# A minibinder against a Micromonosporaceae regulatory protein

A proline sits within a strand at this binding site, its ring offering a small, rigid, nonpolar surface. It belongs to the target, a regulatory protein from Micromonosporaceae, paired here with a 72-residue minibinder. Every structure, gain, loss and unchanged result below is a computational estimate, not a measurement.

Target sequence: MKIYVDTAGKQLTASKDPEPKNDQHGKQRNEKDTGRPLWSTQVFVMDETGGEVIAVTTAGEKPSVRQGQLVQPVQLEAVPWSMEQNGKARSGVSFRAAEIKAVEVRTAK

Starting binder: GLSDEQQYRILREARKNLEEVVRKLFGEEAVRRQRGRRLRMREEDGYAYVEMEVPSPNNELRLRFVVDLSDQ

Computed backbone of the complex, before any changes:
């Protein structure tokens, strides 16, 4: 079972350049099953009612996007997580995508 | 399609999981507001879909819970 985020009708912009997603020691984390390096890209999601920033995780190559570009995450998923640490329950939501593409400005053909 | 029992189970799981995301992103008040709204399930091409539109402080978030019925 999966929860996708439907971005239809929204404008998405990279609010920062992609950054390595690091552990507490400053080392880039890897995807557990594949070993591919993780990247975090802050994305501003906007429509006529307003906007907000989400951090989108991808694995593999650094996304070929830059701050200020229009972007489209592919298969954008909201992933709830929970863990128990020393008897404490901790939980949150992460956002991940298969990739993040820059949206190119087109000229008429 | 789905029996009434299967539909009930899928809707119950969808609400539980979607509310967990809403609670973690926007807090308990957002969850309570969402409970005033009906969830509808659609069955299409071997999948069940449950959609939730969540008003946030700055934007409306649309979430889609998806179940592959071939795995049932």
């Amino acid at each position: 079972m999966k929860i996708y985020v439907d971005t239809a009708g929204k404008q998405l912009t990279a609010s920062k350049d992609p950054e390595p997603k690091n552990d507490q020691h400053g080392k880039q984390r890897n995807e557990k099953d594949t070993g591919r390096p993780l990247w975090s890209t802050q994305v501003f999601v906007m429509d006529e009612t307003g906007g907000e920033v989400i951090a989108v995780t991808t694995a593999g190559e650094k996304p070929s996007v830059r701050q200020g570009q229009l972007v489209q995450p592919v298969q954008l998923e909201a992933v709830p997580w929970s863990m128990e640490q020393n008897g404490k329950a901790r939980s949150g939501v992460s956002f991940r995508a298969a990739e993040i593409k820059a949206v190119e400005v087109r000229t008429a053909k | 399609g789905l029996s009434d029992e299967q539909q009930y189970r899928i809707l119950r799981e969808a609400r539980k999981n979607l509310e967990e995301v809403v609670r973690k992103l926007f807090g308990e008040e957002a969850v309570r507001r969402q409970r005033g709204r009906r969830l509808r399930m659609r069955e299409e091409d071997g999948y069940a879909y449950v959609e939730m539109e969540v008003p946030s402080p700055n934007n409306e978030l649309r979430l889609r819970f998806v179940v592959d019925l071939s795995d049932q």

The binder's first helix lies across the target's Pro80 and its nonpolar neighbours Ile3, Val93 and Phe95. The binder's third strand pairs with the target through backbone hydrogen bonds to Lys2, Tyr4 and Asp6. Each mutant is made from, and compared with, the working design, meaning the best binder so far.

## The first helix

What happens with methionine in place of Lys24? The mutant ranks lower. This helix lysine hydrogen-bonds to the backbone of the target's Trp81 and lies along its Ser91, Gly92 and Val93. Methionine is similarly long but cannot donate that bond. This may explain the loss, though the mutant cannot be placed reliably on the target.

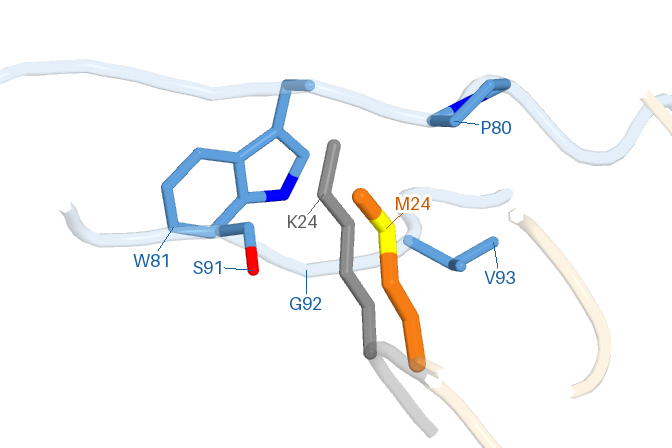
Methionine (orange) in place of Lys24 (gray), with the target's Pro80, Trp81, Ser91, Gly92 and Val93 in blue. Dashes in these pictures mark polar contacts in a single prediction; the text counts only contacts that most of the models share.

How does glycine in place of Val21 fare? It scores far below the working design. Valine rests against the target's Pro80 and Val93, whereas the mutant has no dependable binding position. Glycine has no side chain to cover that patch and tends to loosen helices, and either effect could contribute.

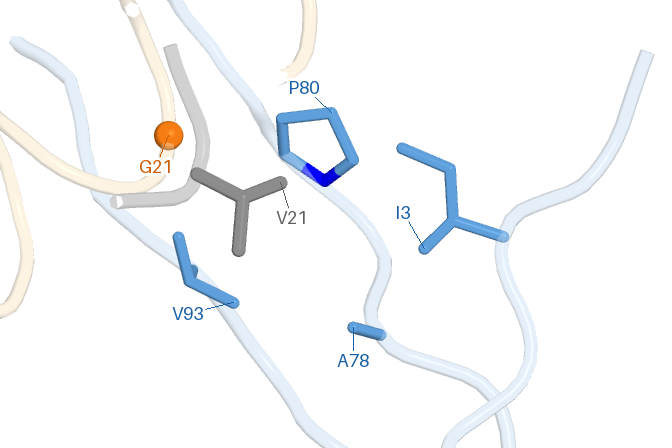
Glycine in place of Val21, laid onto the earlier design's pose, with the target's Ile3, Ala78, Pro80 and Val93.

What does lysine in place of Leu18 do? The modelled interaction gets weaker. Leucine packs against the target's Ile3, but lysine finds no lasting partner, and the binder's Val21 loses the target's Val93. New contacts from the binder's Glu13 and Asn59 do not make up the difference. A charged tip probably suits this nonpolar spot poorly.

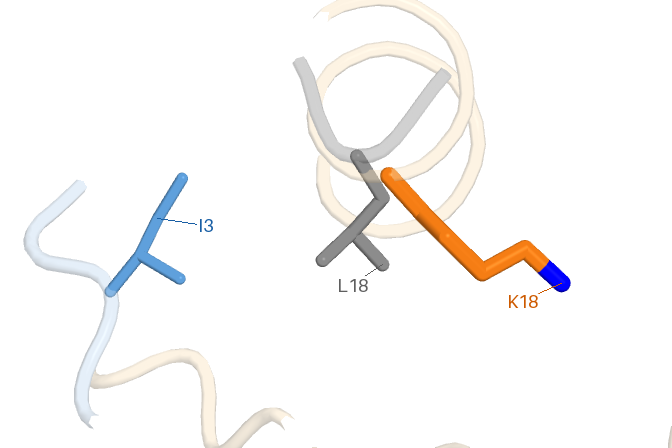
Lysine in place of Leu18, with the target's Ile3.

And histidine in place of Phe26? The ranking is about the same, and the mutation is not kept. This helix phenylalanine only grazes the target's Glu52, and histidine makes no consistent contact, so there seems little to lose. The binder's Lys24 gains contact with the target's Pro80, without evident benefit.

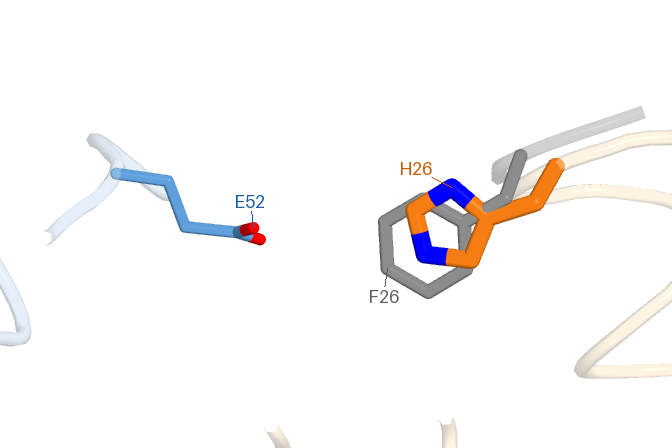
Histidine in place of Phe26, with the target's Glu52.

## The third strand and the residues around it

What follows from glutamate in place of Arg64? This mutant scores below the working design. From the third strand, arginine pairs its backbone with the target's Tyr4 and forms a salt bridge with the target's Asp6. The mutant's placement is uncertain, but turning an attraction to Asp6 into a repulsion is a likely cause.

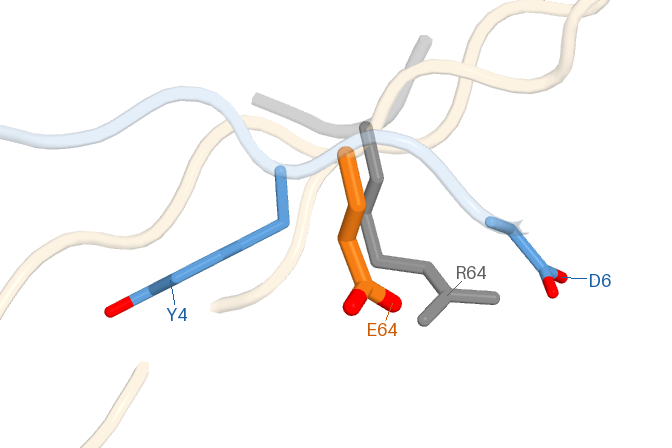
Glutamate in place of Arg64, with the target's Tyr4 and Asp6.

How does the same strand take valine in place of Glu60? The mutant ranks higher and becomes the working design. Both residues hydrogen-bond through their backbone to the target's Lys10, so the contacts do not explain the gain. Valine's branched side chain favors strand geometry and might steady this stretch.

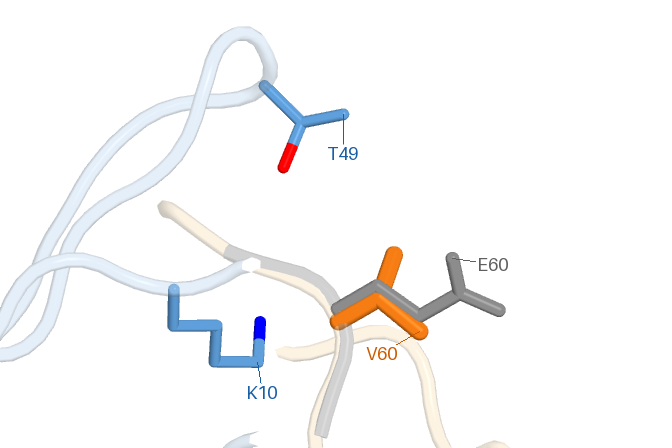
Valine in place of Glu60, with the target's Lys10 and Thr49.

What about glutamine in place of Glu20, on the first helix? The modelled interaction gets much weaker. Glutamate lies against the target's Pro80, while glutamine only brushes it. The two are nearly the same size, so the negative charge may help position this part of the helix, although no salt bridge to the target is seen.

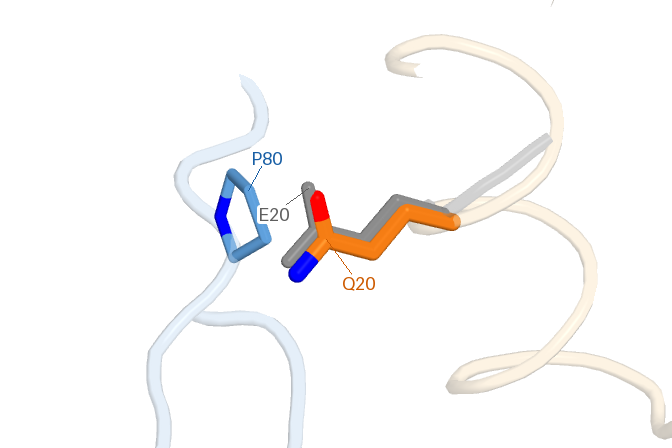
Glutamine in place of Glu20, with the target's Pro80.

Where does valine in place of Glu53 rank? It comes out roughly level with the working design, which stays as it is. Neither residue at this second-strand position keeps contact with the target, which plausibly explains why losing a charge matters so little.

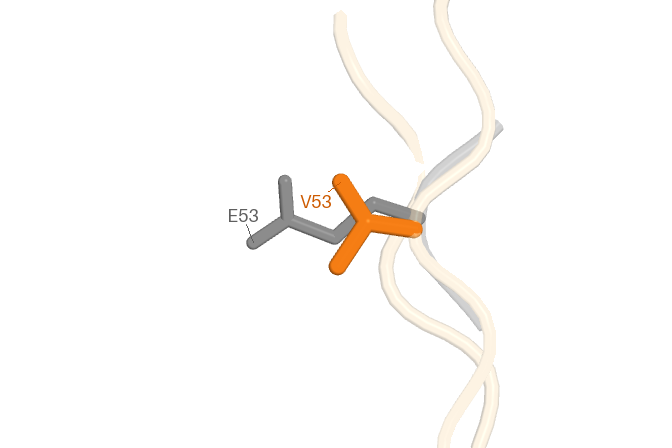
Valine in place of Glu53, with no target residue near enough to be drawn.

What comes of arginine in place of Ala30, in the second helix? The mutant ranks far lower. Neither side chain has a steady target contact, and the binder's Val21 even gains packing against the target's Ile3. The contacts leave this loss unexplained, though a long, charged residue might disturb the binder's own fold.

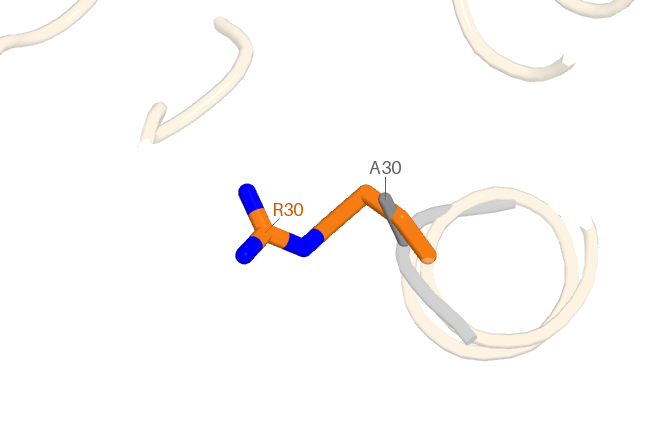
Arginine in place of Ala30, with no target residue close enough to show.

How does serine in place of Asn59 compare? The modelled interaction is essentially unchanged, and asparagine stays. At the start of the third strand, asparagine hydrogen-bonds to the target's Lys10 and Thr49 and rests on its Gly50. The shorter serine only skims the target's Asp47, Thr49, Gly50 and Glu52. Those bonds seem to add little, perhaps because water can replace them.

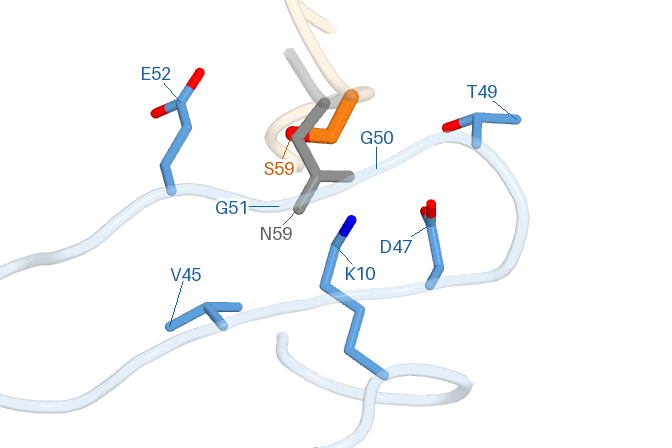
Serine in place of Asn59, with target residues including Lys10, Asp47, Thr49, Gly50 and Glu52.

What is the effect of alanine in place of Glu51? It scores below the working design. This second-strand glutamate sits near the target's Asp6, another negative charge, while alanine makes no regular contact. Removing a repulsion would be expected to help, so the interface does not account for the result. Glutamate may have a role within the binder.

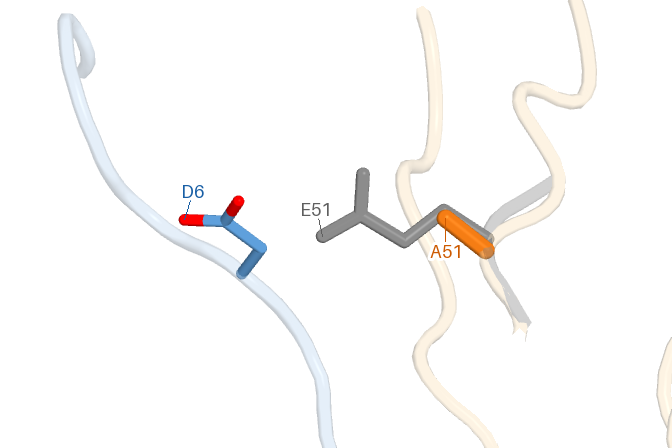
Alanine in place of the binder's Glu51, with the target's Asp6.

## Side chains facing the target's strands

What does tyrosine in place of Lys24 bring? The modelled interaction becomes far weaker. In the working design, lysine hydrogen-bonds to the target's Ser82 and Trp81 backbone. Tyrosine lies on the target's Gly92 and Val93 but makes neither bond, and the binder's Leu25 loses its own contact with Val93. Together with the methionine mutant, this suggests that packing cannot replace lysine's amino group.

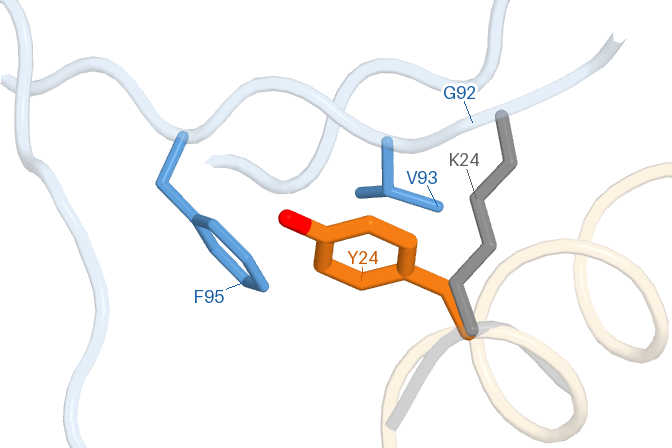
Tyrosine in place of Lys24, with the old binder laid onto the new pose and the target's Gly92, Val93 and Phe95 drawn.

How about phenylalanine in place of Val21? It ranks far lower. Valine fits against the target's Pro80 and Val93, but with phenylalanine no trustworthy arrangement of the complex emerges. Since glycine also scores far below valine, size appears to be the constraint: one probably leaves a gap and the other crowds the site.

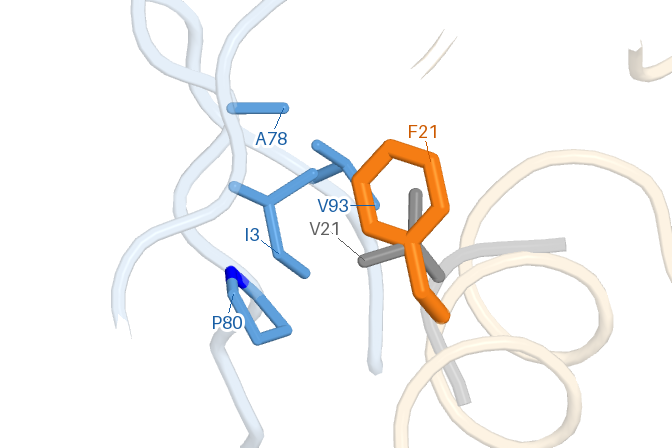
Phenylalanine in place of Val21, with the target's Ile3, Ala78, Pro80 and Val93.

What happens in the third strand with histidine in place of Leu61? The mutant scores far below the working design. Leucine makes only glancing contact with the target's Val5, while histidine forms a hydrogen bond to the target's Glu52. That bond may come at the cost of a polar ring sitting where a nonpolar side chain fits better. An added contact need not improve a design.

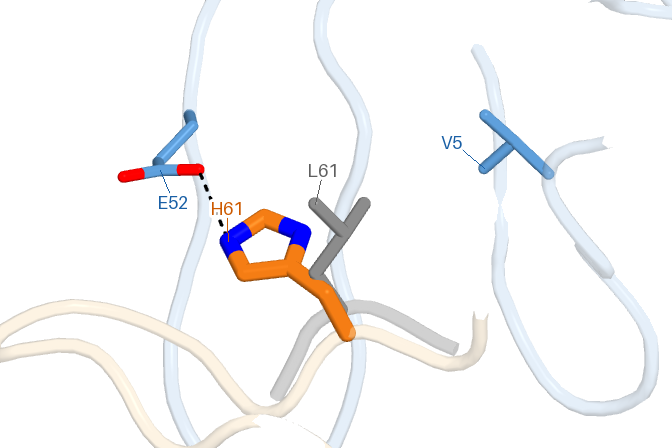
Histidine in place of Leu61, with the target's Val5 and Glu52.

And isoleucine in place of Leu63, further along the strand? The ranking falls sharply. Leucine presses against the target's Ile3, whereas the mutant cannot be positioned with confidence. The two side chains have the same atoms, but isoleucine branches closer to the backbone, so shape probably matters as well as nonpolar character.

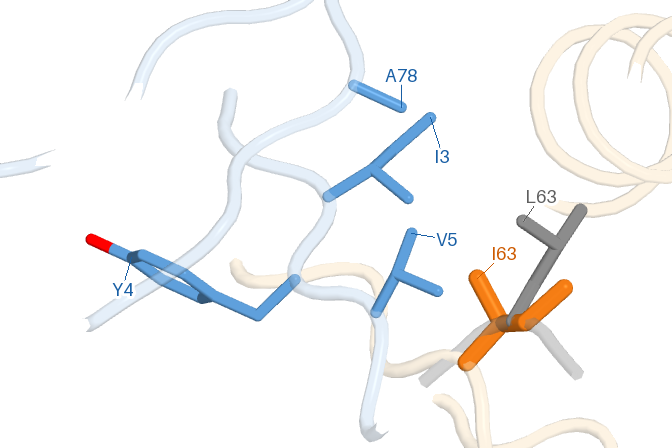
Isoleucine in place of Leu63, with the target's Ile3, Tyr4, Val5 and Ala78.

How does the first helix respond to isoleucine in place of Leu25? The modelled interaction gets much weaker. Leucine reaches both Val93 and Phe95 of the target, but isoleucine keeps only Phe95. Next door, the binder's Lys24 trades its hydrogen bonds to the target's Trp81 and Ser82 for one to Ser91 and packing on Val93. The altered branching seems to disturb a neighbour's fit as well as its own.

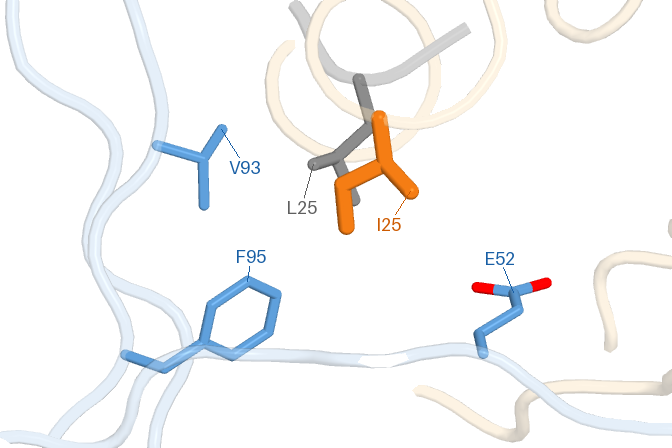
Isoleucine in place of Leu25, with the target's Glu52, Val93 and Phe95.

## Beside the target's Met1 and Pro80

What does threonine in place of Val67 do? The mutant scores above the working design and replaces it, carrying Val60 along. In the third strand, Val67 packs against the target's Met1, which threonine touches only lightly. Reduced contact does not explain a gain. Threonine keeps the branched shape that suits strands, and its hydroxyl may be more comfortable near water.

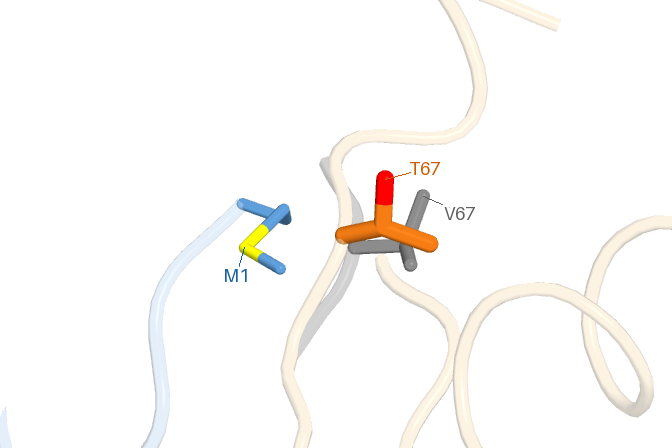
Threonine in place of Val67, with the target's Met1.

With Thr67 present, how does glutamine in place of Glu20 fare? It again ranks far lower. Packing on the target's Pro80 fades to a light touch, as before. This time the binder's Lys24 and Asn58 also lose their hydrogen bonds to the backbone of the target's Trp81 and Gly51, respectively. The repeated result supports a specific need for glutamate here.

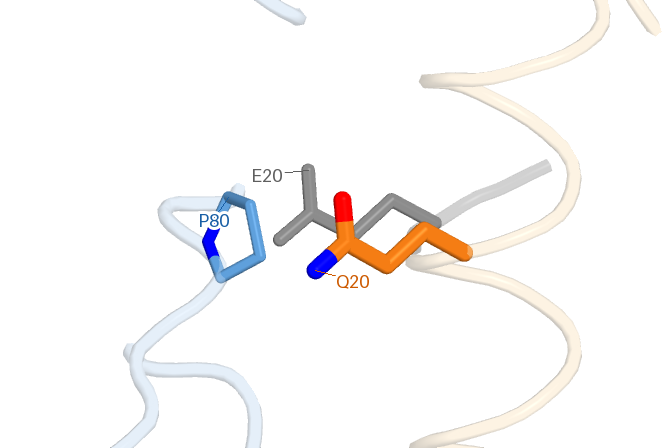
Glutamine in place of Glu20, with the target's Pro80.

## The whole interface

The best design has valine in place of Glu60 and threonine in place of Val67. It ranks far higher than the starting binder, and its interface is predicted with confidence.

Final binder: GLSDEQQYRILREARKNLEEVVRKLFGEEAVRRQRGRRLRMREEDGYAYVEMEVPSPNNVLRLRFVTDLSDQ

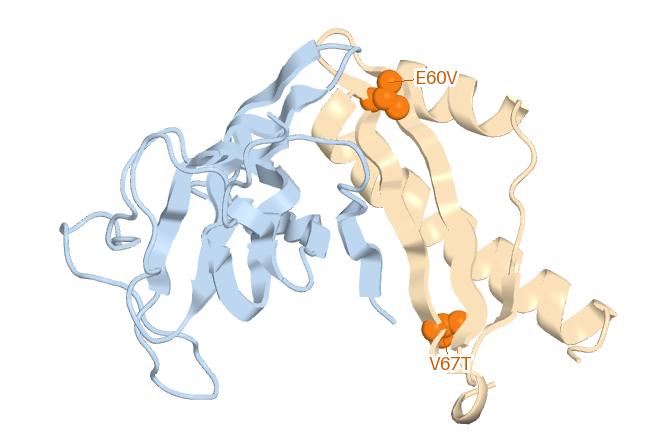
The final complex, with the target in pale blue, the binder in pale orange and the changed side chains, Val60 and Thr67, as orange spheres.

The predictions favor a binder that pairs a strand with this target and lays a closely fitted helix beside it. On the strand, the backbones of Arg62, Arg64 and Val66 make the pairing, and both arginines form salt bridges with the target's Asp6. Leucine is preferred at 61 and 63, the latter against the target's Ile3. Valine at 60 and threonine at 67 are favored, possibly for their effects on the binder itself.

On the helix, the predictions favor leucines at 18 and 25 for the target's Ile3, Val93 and Phe95, with a compact valine at 21 and glutamate at 20 against its Pro80. Position 24 does best with lysine, which donates hydrogen bonds to the target's Trp81 and Ser82.

The changes they disfavor in the binder are resizing Val21, rebranching Leu25 or Leu63, putting polar groups at 18 or 61, removing the charge at 20 or 24, and reversing it at 64. Ala30 and Glu51 are also best kept, although their relation to the target does not show why.